Mutating an antibody Fv against the toxin MazF

The target is MazF, the toxin component of a toxin-antitoxin addiction module from Secundilactobacillus.

Target sequence: MQTNDVVSQYVYFTQQSGGKTRPLLVVATNSDKYLVYKITSKYENKPEAIKDRYFPIEDWEAAGLNKPSYVDTYSGTMWLPTARMNKKIGHLTDNDILRFQQFLNQI

Starting Fv, with the heavy (H:) and light (L:) chains each numbered sequentially: VH: QVQLVQSGAEVKKPGASVKVSCRASGYNITKRAIHWVRQAPGQGLEWMGWSDAKLGETNYTQKFQGRVTLTTDTSINTAYMELSRLRPDDTAVYYCARPDMRYYSLIAFDPWGQGTLVTVSS VL: QSVLTQPPSASGSPGQSVTISCTGTSNNLGEYNGVSWYQHHPGKAPKLMIYEIILRPSGVPDRFSGSKSGNTASLTVSGLQAEDEADYYCNSRDSSGHIVFGGGTKLTVL

A model of the two together, with the target as the first chain:
Amino acid sequence: MQTNDVVSQYVYFTQQSGGKTRPLLVVATNSDKYLVYKITSKYENKPEAIKDRYFPIEDWEAAGLNKPSYVDTYSGTMWLPTARMNKKIGHLTDNDILRFQQFLNQI
Amino acid sequence: QVQLVQSGAEVKKPGASVKVSCRASGYNITKRAIHWVRQAPGQGLEWMGWSDAKLGETNYTQKFQGRVTLTTDTSINTAYMELSRLRPDDTAVYYCARPDMRYYSLIAFDPWGQGTLVTVSS
Amino acid sequence: QSVLTQPPSASGSPGQSVTISCTGTSNNLGEYNGVSWYQHHPGKAPKLMIYEIILRPSGVPDRFSGSKSGNTASLTVSGLQAEDEADYYCNSRDSSGHIVFGGGTKLTVL
Repeated sequence: MQTNDVVSQYVYFTQQSGGKTRPLLVVATNSDKYLVYKITSKYENKPEAIKDRYFPIEDWEAAGLNKPSYVDTYSGTMWLPTARMNKKIGHLTDNDILRFQQFLNQI
Repeated sequence: QVQLVQSGAEVKKPGASVKVSCRASGYNITKRAIHWVRQAPGQGLEWMGWSDAKLGETNYTQKFQGRVTLTTDTSINTAYMELSRLRPDDTAVYYCARPDMRYYSLIAFDPWGQGTLVTVSS
Repeated sequence: QSVLTQPPSASGSPGQSVTISCTGTSNNLGEYNGVSWYQHHPGKAPKLMIYEIILRPSGVPDRFSGSKSGNTASLTVSGLQAEDEADYYCNSRDSSGHIVFGGGTKLTVL
């Protein structure tokens, strides 16, 4: 598991029992945990004011995603135990890696 | 480079108000919320709240609700913190700070303003 | 009272290591939470030393390291130098989105 991998992981709901498997973008790792952003396709219904904090993955199909998808930088990152990783489903293209770096450096 | 520059020190009497400015340079303040943190003499850092110019929203801790007003003026790229009905225990250095998203974090504040000492004495 | 609990002081001799703890709850320092650490010299703005539990900003020496286990984060300063004498604060973000700080630890280099 490496930075810029696209993985799937079961993520517990915060307000109720259970959870949901969702795509995640890996941004850092250590021996027993990895740091991720959530990836979502739920963009069109977000308030316009927060949409510019959602990074559009341009090459989403090449990255292993099955529909137009966004990195949710508005909600921030979370740490997940490596032992809970379901599987790697893809990796960002070099184009999107560069675009994401520029997005995060956009000040 | 990205900087937050605050207004100068203030001396106030109890019951007055103070308004501290925080001017951003090197980026547009609509890109990130501005957080306000204070430190009273001999005390630790205390988070007061944030203002988000893009959303037009603010959030305060309960301790400051009703006394603190956080505003922004995007035309001059400046955030403001106003604290009313000042008491001597409001004497503190007041900082503005911003998350730097290069650090993948909403809580990794870089930069901070230089701080504004507000002294409340009779 | 601070939301995150830190020891009020810590000390060590030059060249030694010191670890500063920061304890919260599952609501603010749980499994998913990150933590940042700040060095604060009087008269200056706080300086970010560690973010996301373990990561260092550019320019922070690698003798500063972080970890988290359960609801407790730790900052370790190895190879202590006189310039490390400062106050150290942790912060996190609780489930309401509020920022919470530790009470601070005064590190003395003996």

All structures here are computer models of the complex, and every binding outcome is a prediction drawn from them rather than a measurement.

1. H:L106R, in CDR-H3, is predicted to weaken binding greatly. In the starting design, which is the first template, H:Leu106 rests against target Gly76. With arginine, the Fv finds no reliable placement. A glycine offers mostly backbone to pack on, so a long, charged side chain probably fits poorly here. Leucine stays.

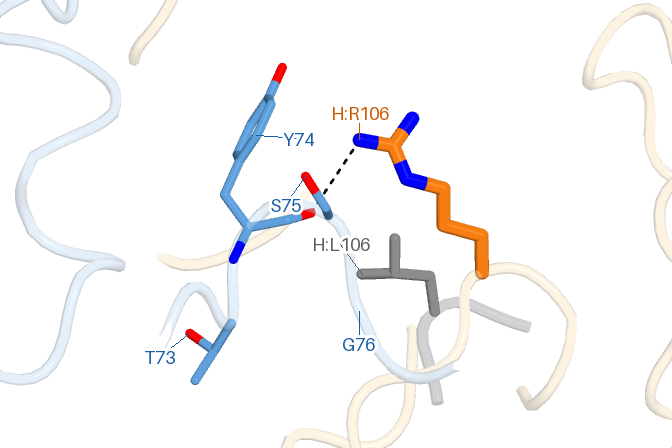
H:L106R beside target Thr73, Tyr74, Ser75 and Gly76, with the old side chain gray, the new one orange and target residues blue. Dashes in these pictures mark polar contacts in a single prediction; only those that persist from model to model count as bonds in the text.

2. With H:Y27R + H:L106I, the modelled interaction is essentially unchanged. In CDR-H1, H:Tyr27 lies against target Ile107, whereas the arginine hydrogen-bonds to target Asn105 and touches Gln106. H:Ile106 loses the contact with target Gly76. Nearby, H:Lys31 gains a backbone hydrogen bond to target Arg53, and H:Arg32 reaches target Thr73 and Ile107. Gains and losses may cancel, and neither mutation is carried forward.

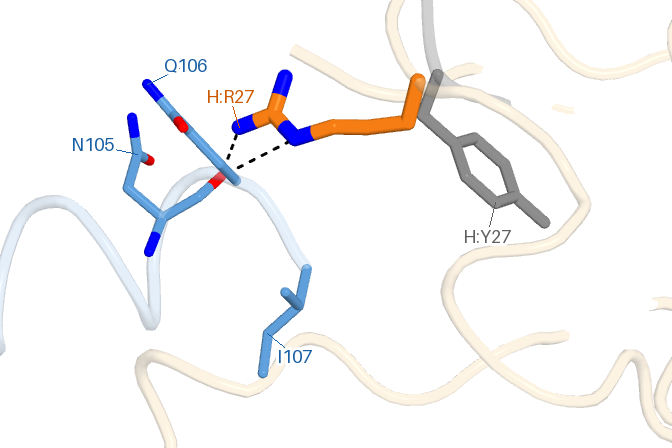
H:Y27R with target Asn105, Gln106 and Ile107.

3. H:R32I + L:R93K makes the modelled interaction stronger. H:Arg32, in CDR-H1, only grazes target Arg53, Leu104 and Gln106. The isoleucine settles against target Ile107, as does H:Met101, while H:Lys31 gains a backbone hydrogen bond to target Arg53. In CDR-L3, L:Arg93 skims target Ser75, and the lysine makes no lasting contact. Trading a positive charge near an arginine for hydrophobic packing is a plausible explanation, though the two mutations are not tested separately. Both enter the template.

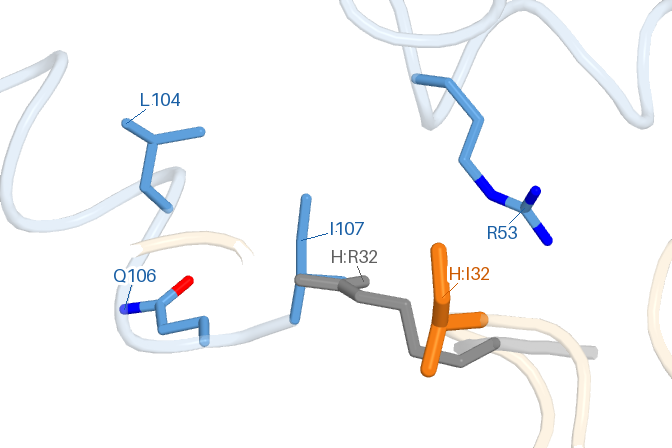
H:R32I among target Arg53, Leu104, Gln106 and Ile107.

4. For L:G34M, in CDR-L1, predicted binding is much weaker. L:Gly34 sits at the very edge of contact with target Trp79, and the methionine variant cannot be docked with confidence. The space may be too tight for a large side chain, or the loop may need glycine's backbone freedom. The template keeps glycine.

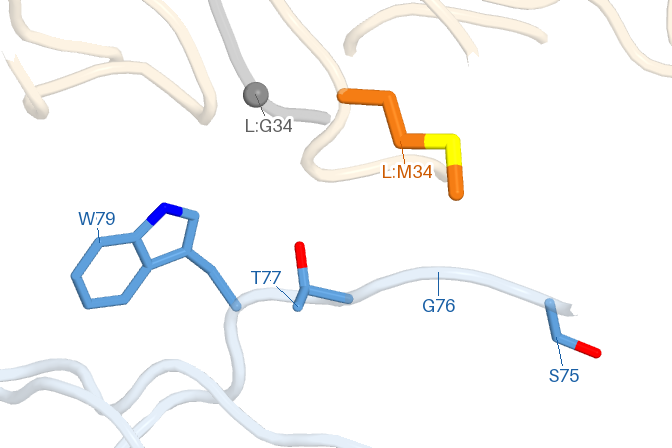
L:G34M near target Ser75, Gly76, Thr77 and Trp79.

5. L:Y32E, also in CDR-L1, is predicted to strengthen binding. L:Tyr32 pairs its backbone with that of target Trp79, leans on target Leu80 and hydrogen-bonds to target Arg84. Glutamate preserves the backbone pairing and the Leu80 contact, adds packing against target Met78, and forms a salt bridge with Arg84. An acid beside this basic residue probably helps, as may the added packing. This variant becomes the template.

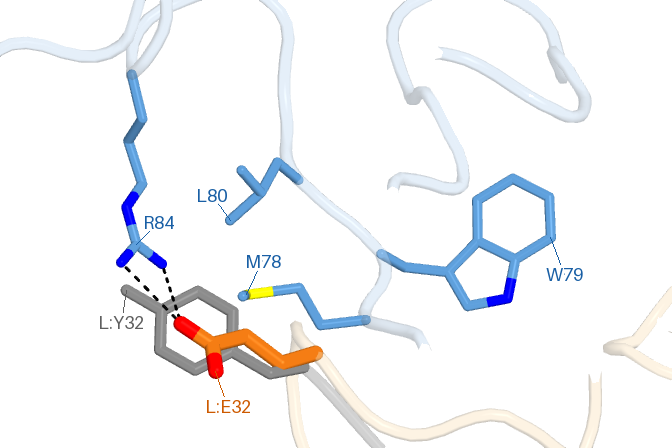
L:Y32E with target Met78, Trp79, Leu80 and Arg84.

6. The modelled interaction gets weaker with L:E52I + L:L55M, both in CDR-L2. L:Glu52 lies against target Leu35 and Trp79 and hydrogen-bonds to the tryptophan. Isoleucine retains the packing, but its side chain cannot form that bond. L:Leu55 brushes target Ala28, and methionine has no persistent partner. The missing hydrogen bond is the likelier cause, although the second mutation may contribute. Both are dropped.

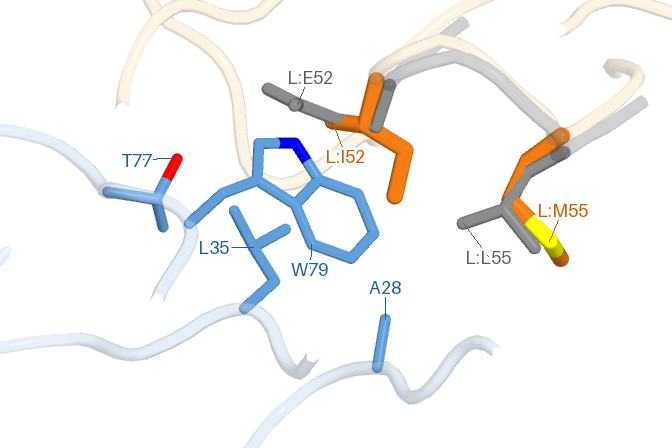
L:E52I + L:L55M near target Ala28, Leu35, Thr77 and Trp79.

7. H:R102Y, in CDR-H3, sharply weakens the modelled interaction. H:Arg102 rests on target Asn105, and with tyrosine no trustworthy complex emerges. That modest contact hardly explains so large an effect. A rigid ring may fit badly where a flexible chain can adapt, or the positive charge may matter. Arginine remains.

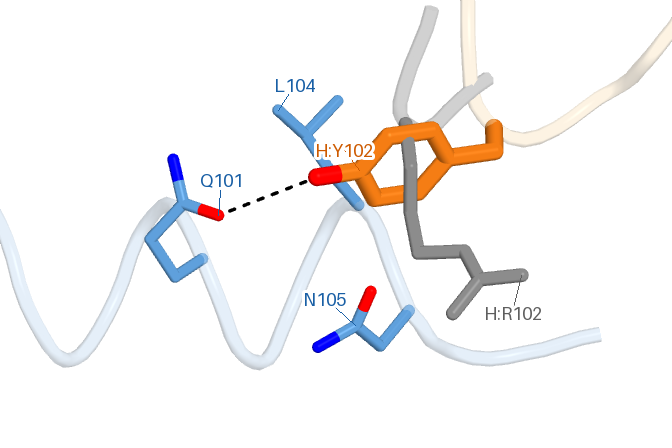
H:R102Y beside target Gln101, Leu104 and Asn105.

8. L:E52Y is predicted to weaken binding severely. The glutamate's hydrogen bond to target Trp79 and its packing on Leu35 and Trp79 give way to a model with no settled binding mode. Together with variant 6, this suggests that the CDR-L2 position suits a moderately sized hydrogen-bond acceptor and has little room for a ring. The template is unchanged.

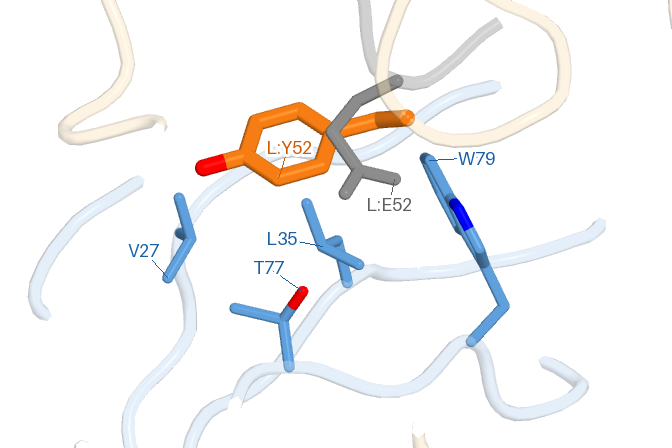
L:E52Y among target Val27, Leu35, Thr77 and Trp79.

9. Under H:R102I + L:E32G, the modelled interaction gets far weaker. In the template, H:Arg102 touches target Asn105, while L:Glu32 engages target Met78, Trp79, Leu80 and Arg84. The variant's placement is too uncertain to assign contacts. Both mutations remove a charge, and glycine also gives up side-chain packing and may loosen the backbone that pairs with Trp79. Either could be responsible, and neither is kept.

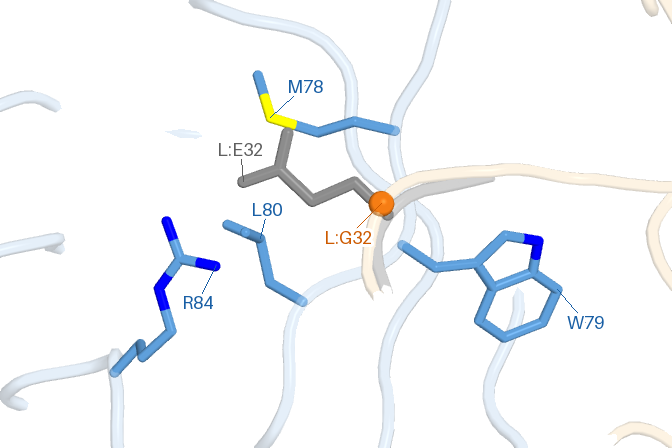
L:E32G overlaid on the template's pose, with target Met78, Trp79, Leu80 and Arg84.

10. H:R102K leaves predicted binding about where it is. Lysine makes only a glancing contact with target Asn105, against which arginine packs. Since tyrosine fares so poorly here, as does the pair containing isoleucine, a long, flexible, positive side chain seems to matter more than this particular contact. With no clear gain, the template retains arginine.

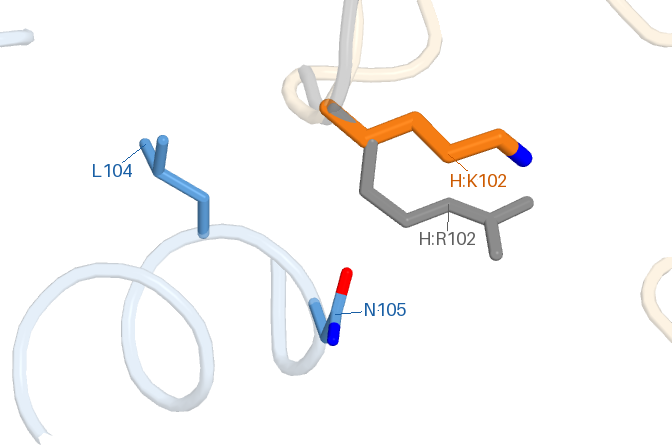
H:R102K next to target Leu104 and Asn105.

11. H:I32L + L:E32Y is predicted to weaken binding. H:Ile32 sits against target Ile107, but leucine loses that contact and merely brushes target Arg53. H:Arg98 also loses its hydrogen bond to the Ile107 backbone. L:Tyr32 keeps the backbone pairing with target Trp79 and the packing on Leu80, but lacks glutamate's Met78 contact and Arg84 salt bridge. This reversal of variant 5 could account for the decline, so the cost of leucine itself is uncertain. The template stands.

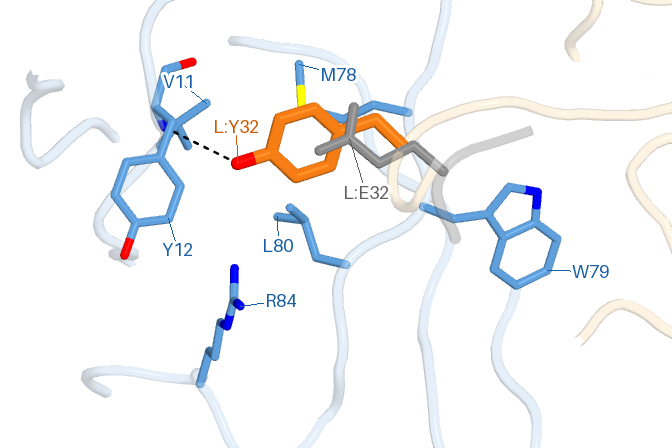
L:E32Y with target Met78, Trp79, Leu80 and Arg84, along with Val11 and Tyr12.

12. Predicted binding becomes much weaker with H:D52Y + L:G34R. H:Asp52, in CDR-H2, forms a salt bridge with target Arg53, which tyrosine cannot do, and L:Gly34 just reaches target Trp79. The variant yields no dependable arrangement. Methionine alone at L:34 is already very damaging in the models, so arginine's bulk could suffice, leaving the value of the salt bridge unresolved. Both mutations are discarded.

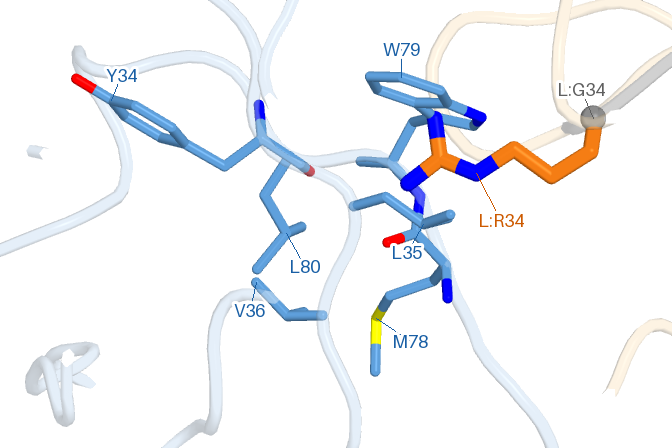
L:G34R overlaid on the template's pose, with target Tyr34, Leu35, Val36, Met78, Trp79 and Leu80.

13. L:N33D + L:I54S makes the modelled interaction far weaker. L:Asn33, in CDR-L1, lightly touches target Trp79, and L:Ile54, in CDR-L2, lies against target Asn30 and Trp79. The variant has no convincing position on the target. Serine may strip hydrophobic cover from the tryptophan, while aspartate adds a charge right after L:Glu31 and L:Glu32. The effects cannot be separated, and neither mutation is retained.

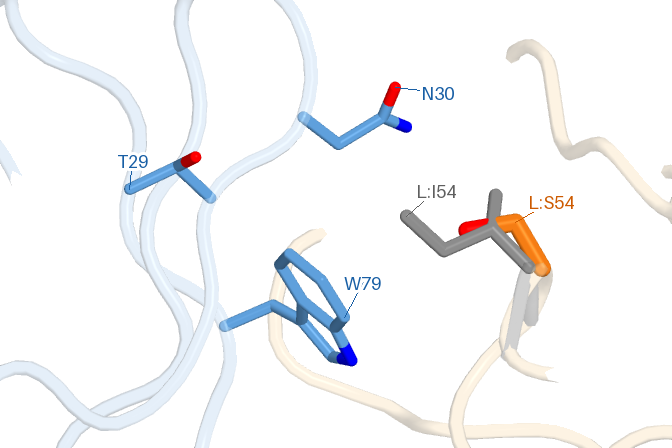
L:I54S overlaid on the template's pose, with target Thr29, Asn30 and Trp79.

14. With H:D100N + L:I99V, the modelled interaction gets stronger. These positions, in CDR-H3 and CDR-L3 respectively, have no lasting target contact before or after. Elsewhere, H:Arg102 lets go of target Asn105, and L:Glu32 loses its salt bridge to target Arg84. The contacts therefore do not explain the gain, which may come indirectly from loop shape or charge. Both mutations join the template.

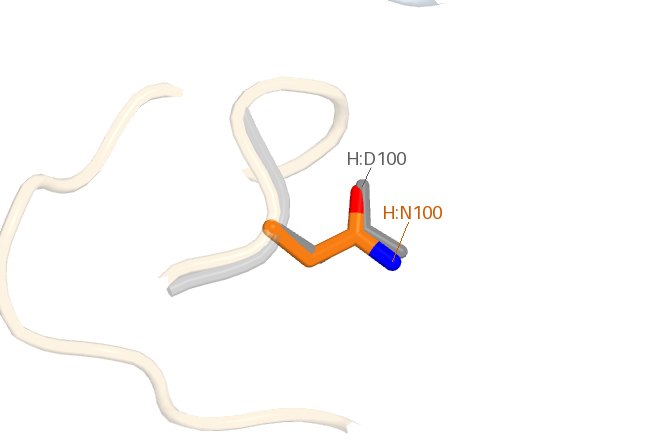
H:D100N, with no target residue close enough to be drawn.

15. H:K31E + L:I53V is predicted to weaken binding drastically. H:Lys31, in CDR-H1, rests on target Ile107, and L:Ile53, in CDR-L2, on target Trp79. With both changed, the model cannot place the Fv securely. Glutamate reverses a charge near the target's C-terminus, and the shorter valine may cover the tryptophan less well. Either or both could be the cause, and the template stays as it is.

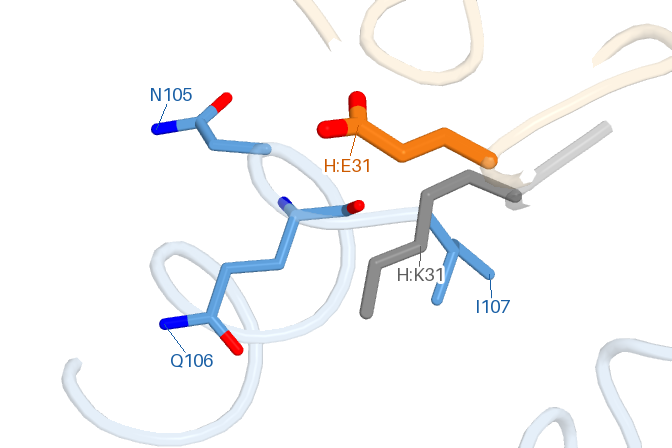
H:K31E near target Asn105, Gln106 and Ile107.

The best design overall is variant 14, which differs from the start by H:R32I + H:D100N + L:Y32E + L:R93K + L:I99V. It is predicted to bind far more strongly than the starting Fv, and its interface is modelled with confidence.

Final sequence: VH: QVQLVQSGAEVKKPGASVKVSCRASGYNITKIAIHWVRQAPGQGLEWMGWSDAKLGETNYTQKFQGRVTLTTDTSINTAYMELSRLRPDDTAVYYCARPNMRYYSLIAFDPWGQGTLVTVSS VL: QSVLTQPPSASGSPGQSVTISCTGTSNNLGEENGVSWYQHHPGKAPKLMIYEIILRPSGVPDRFSGSKSGNTASLTVSGLQAEDEADYYCNSKDSSGHVVFGGGTKLTVL

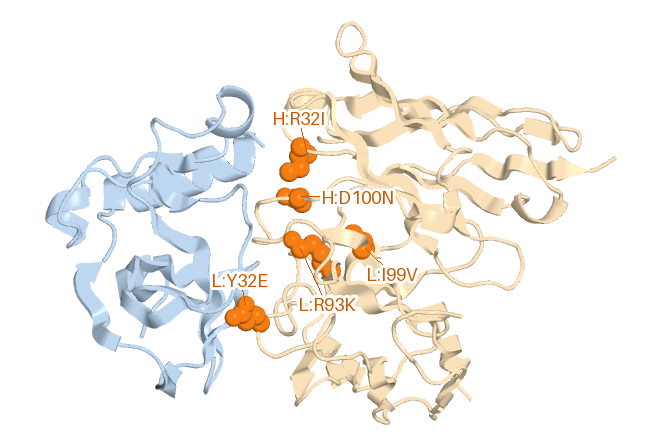
The whole final complex, with the target pale blue, the binder pale orange and the side chains that differ from the start as orange spheres.

On the light chain, the predictions favor a close fit around target Trp79. L:Glu52 packs against it and supplies a hydrogen bond, L:Ile53 and L:Ile54 give hydrophobic cover, and L:Gly34 stays small beside it. Glutamate is preferred to tyrosine at L:32, where it pairs with the Trp79 backbone and packs on target Met78 and Leu80. In the final model, L:Glu31 provides the salt bridge to target Arg84.

On the heavy chain, the models favor nonpolar packing around target Ile107, supplied by H:Ile32, H:Met101 and the stem of H:Lys31, with H:Arg98 bonding to the Ile107 backbone. H:106 suits an uncharged aliphatic residue near target Gly76, and H:102 suits arginine or lysine. Other contacts hold throughout from start to final design but are never tested by mutation: H:Tyr104 lies against target Val27, Tyr37 and Leu104, H:Leu55 against target Ala49, Ile50 and Tyr74, and H:Lys54 pairs with target Asp52.

The predictions argue most clearly against bulk at L:34, tyrosine at L:52 or H:102, and arginine at H:106. More tentatively, because the evidence comes from paired mutations, they discourage shortening the isoleucines around target Trp79, removing the side chain at L:32, replacing H:Asp52, or placing an acid at H:31 or L:33.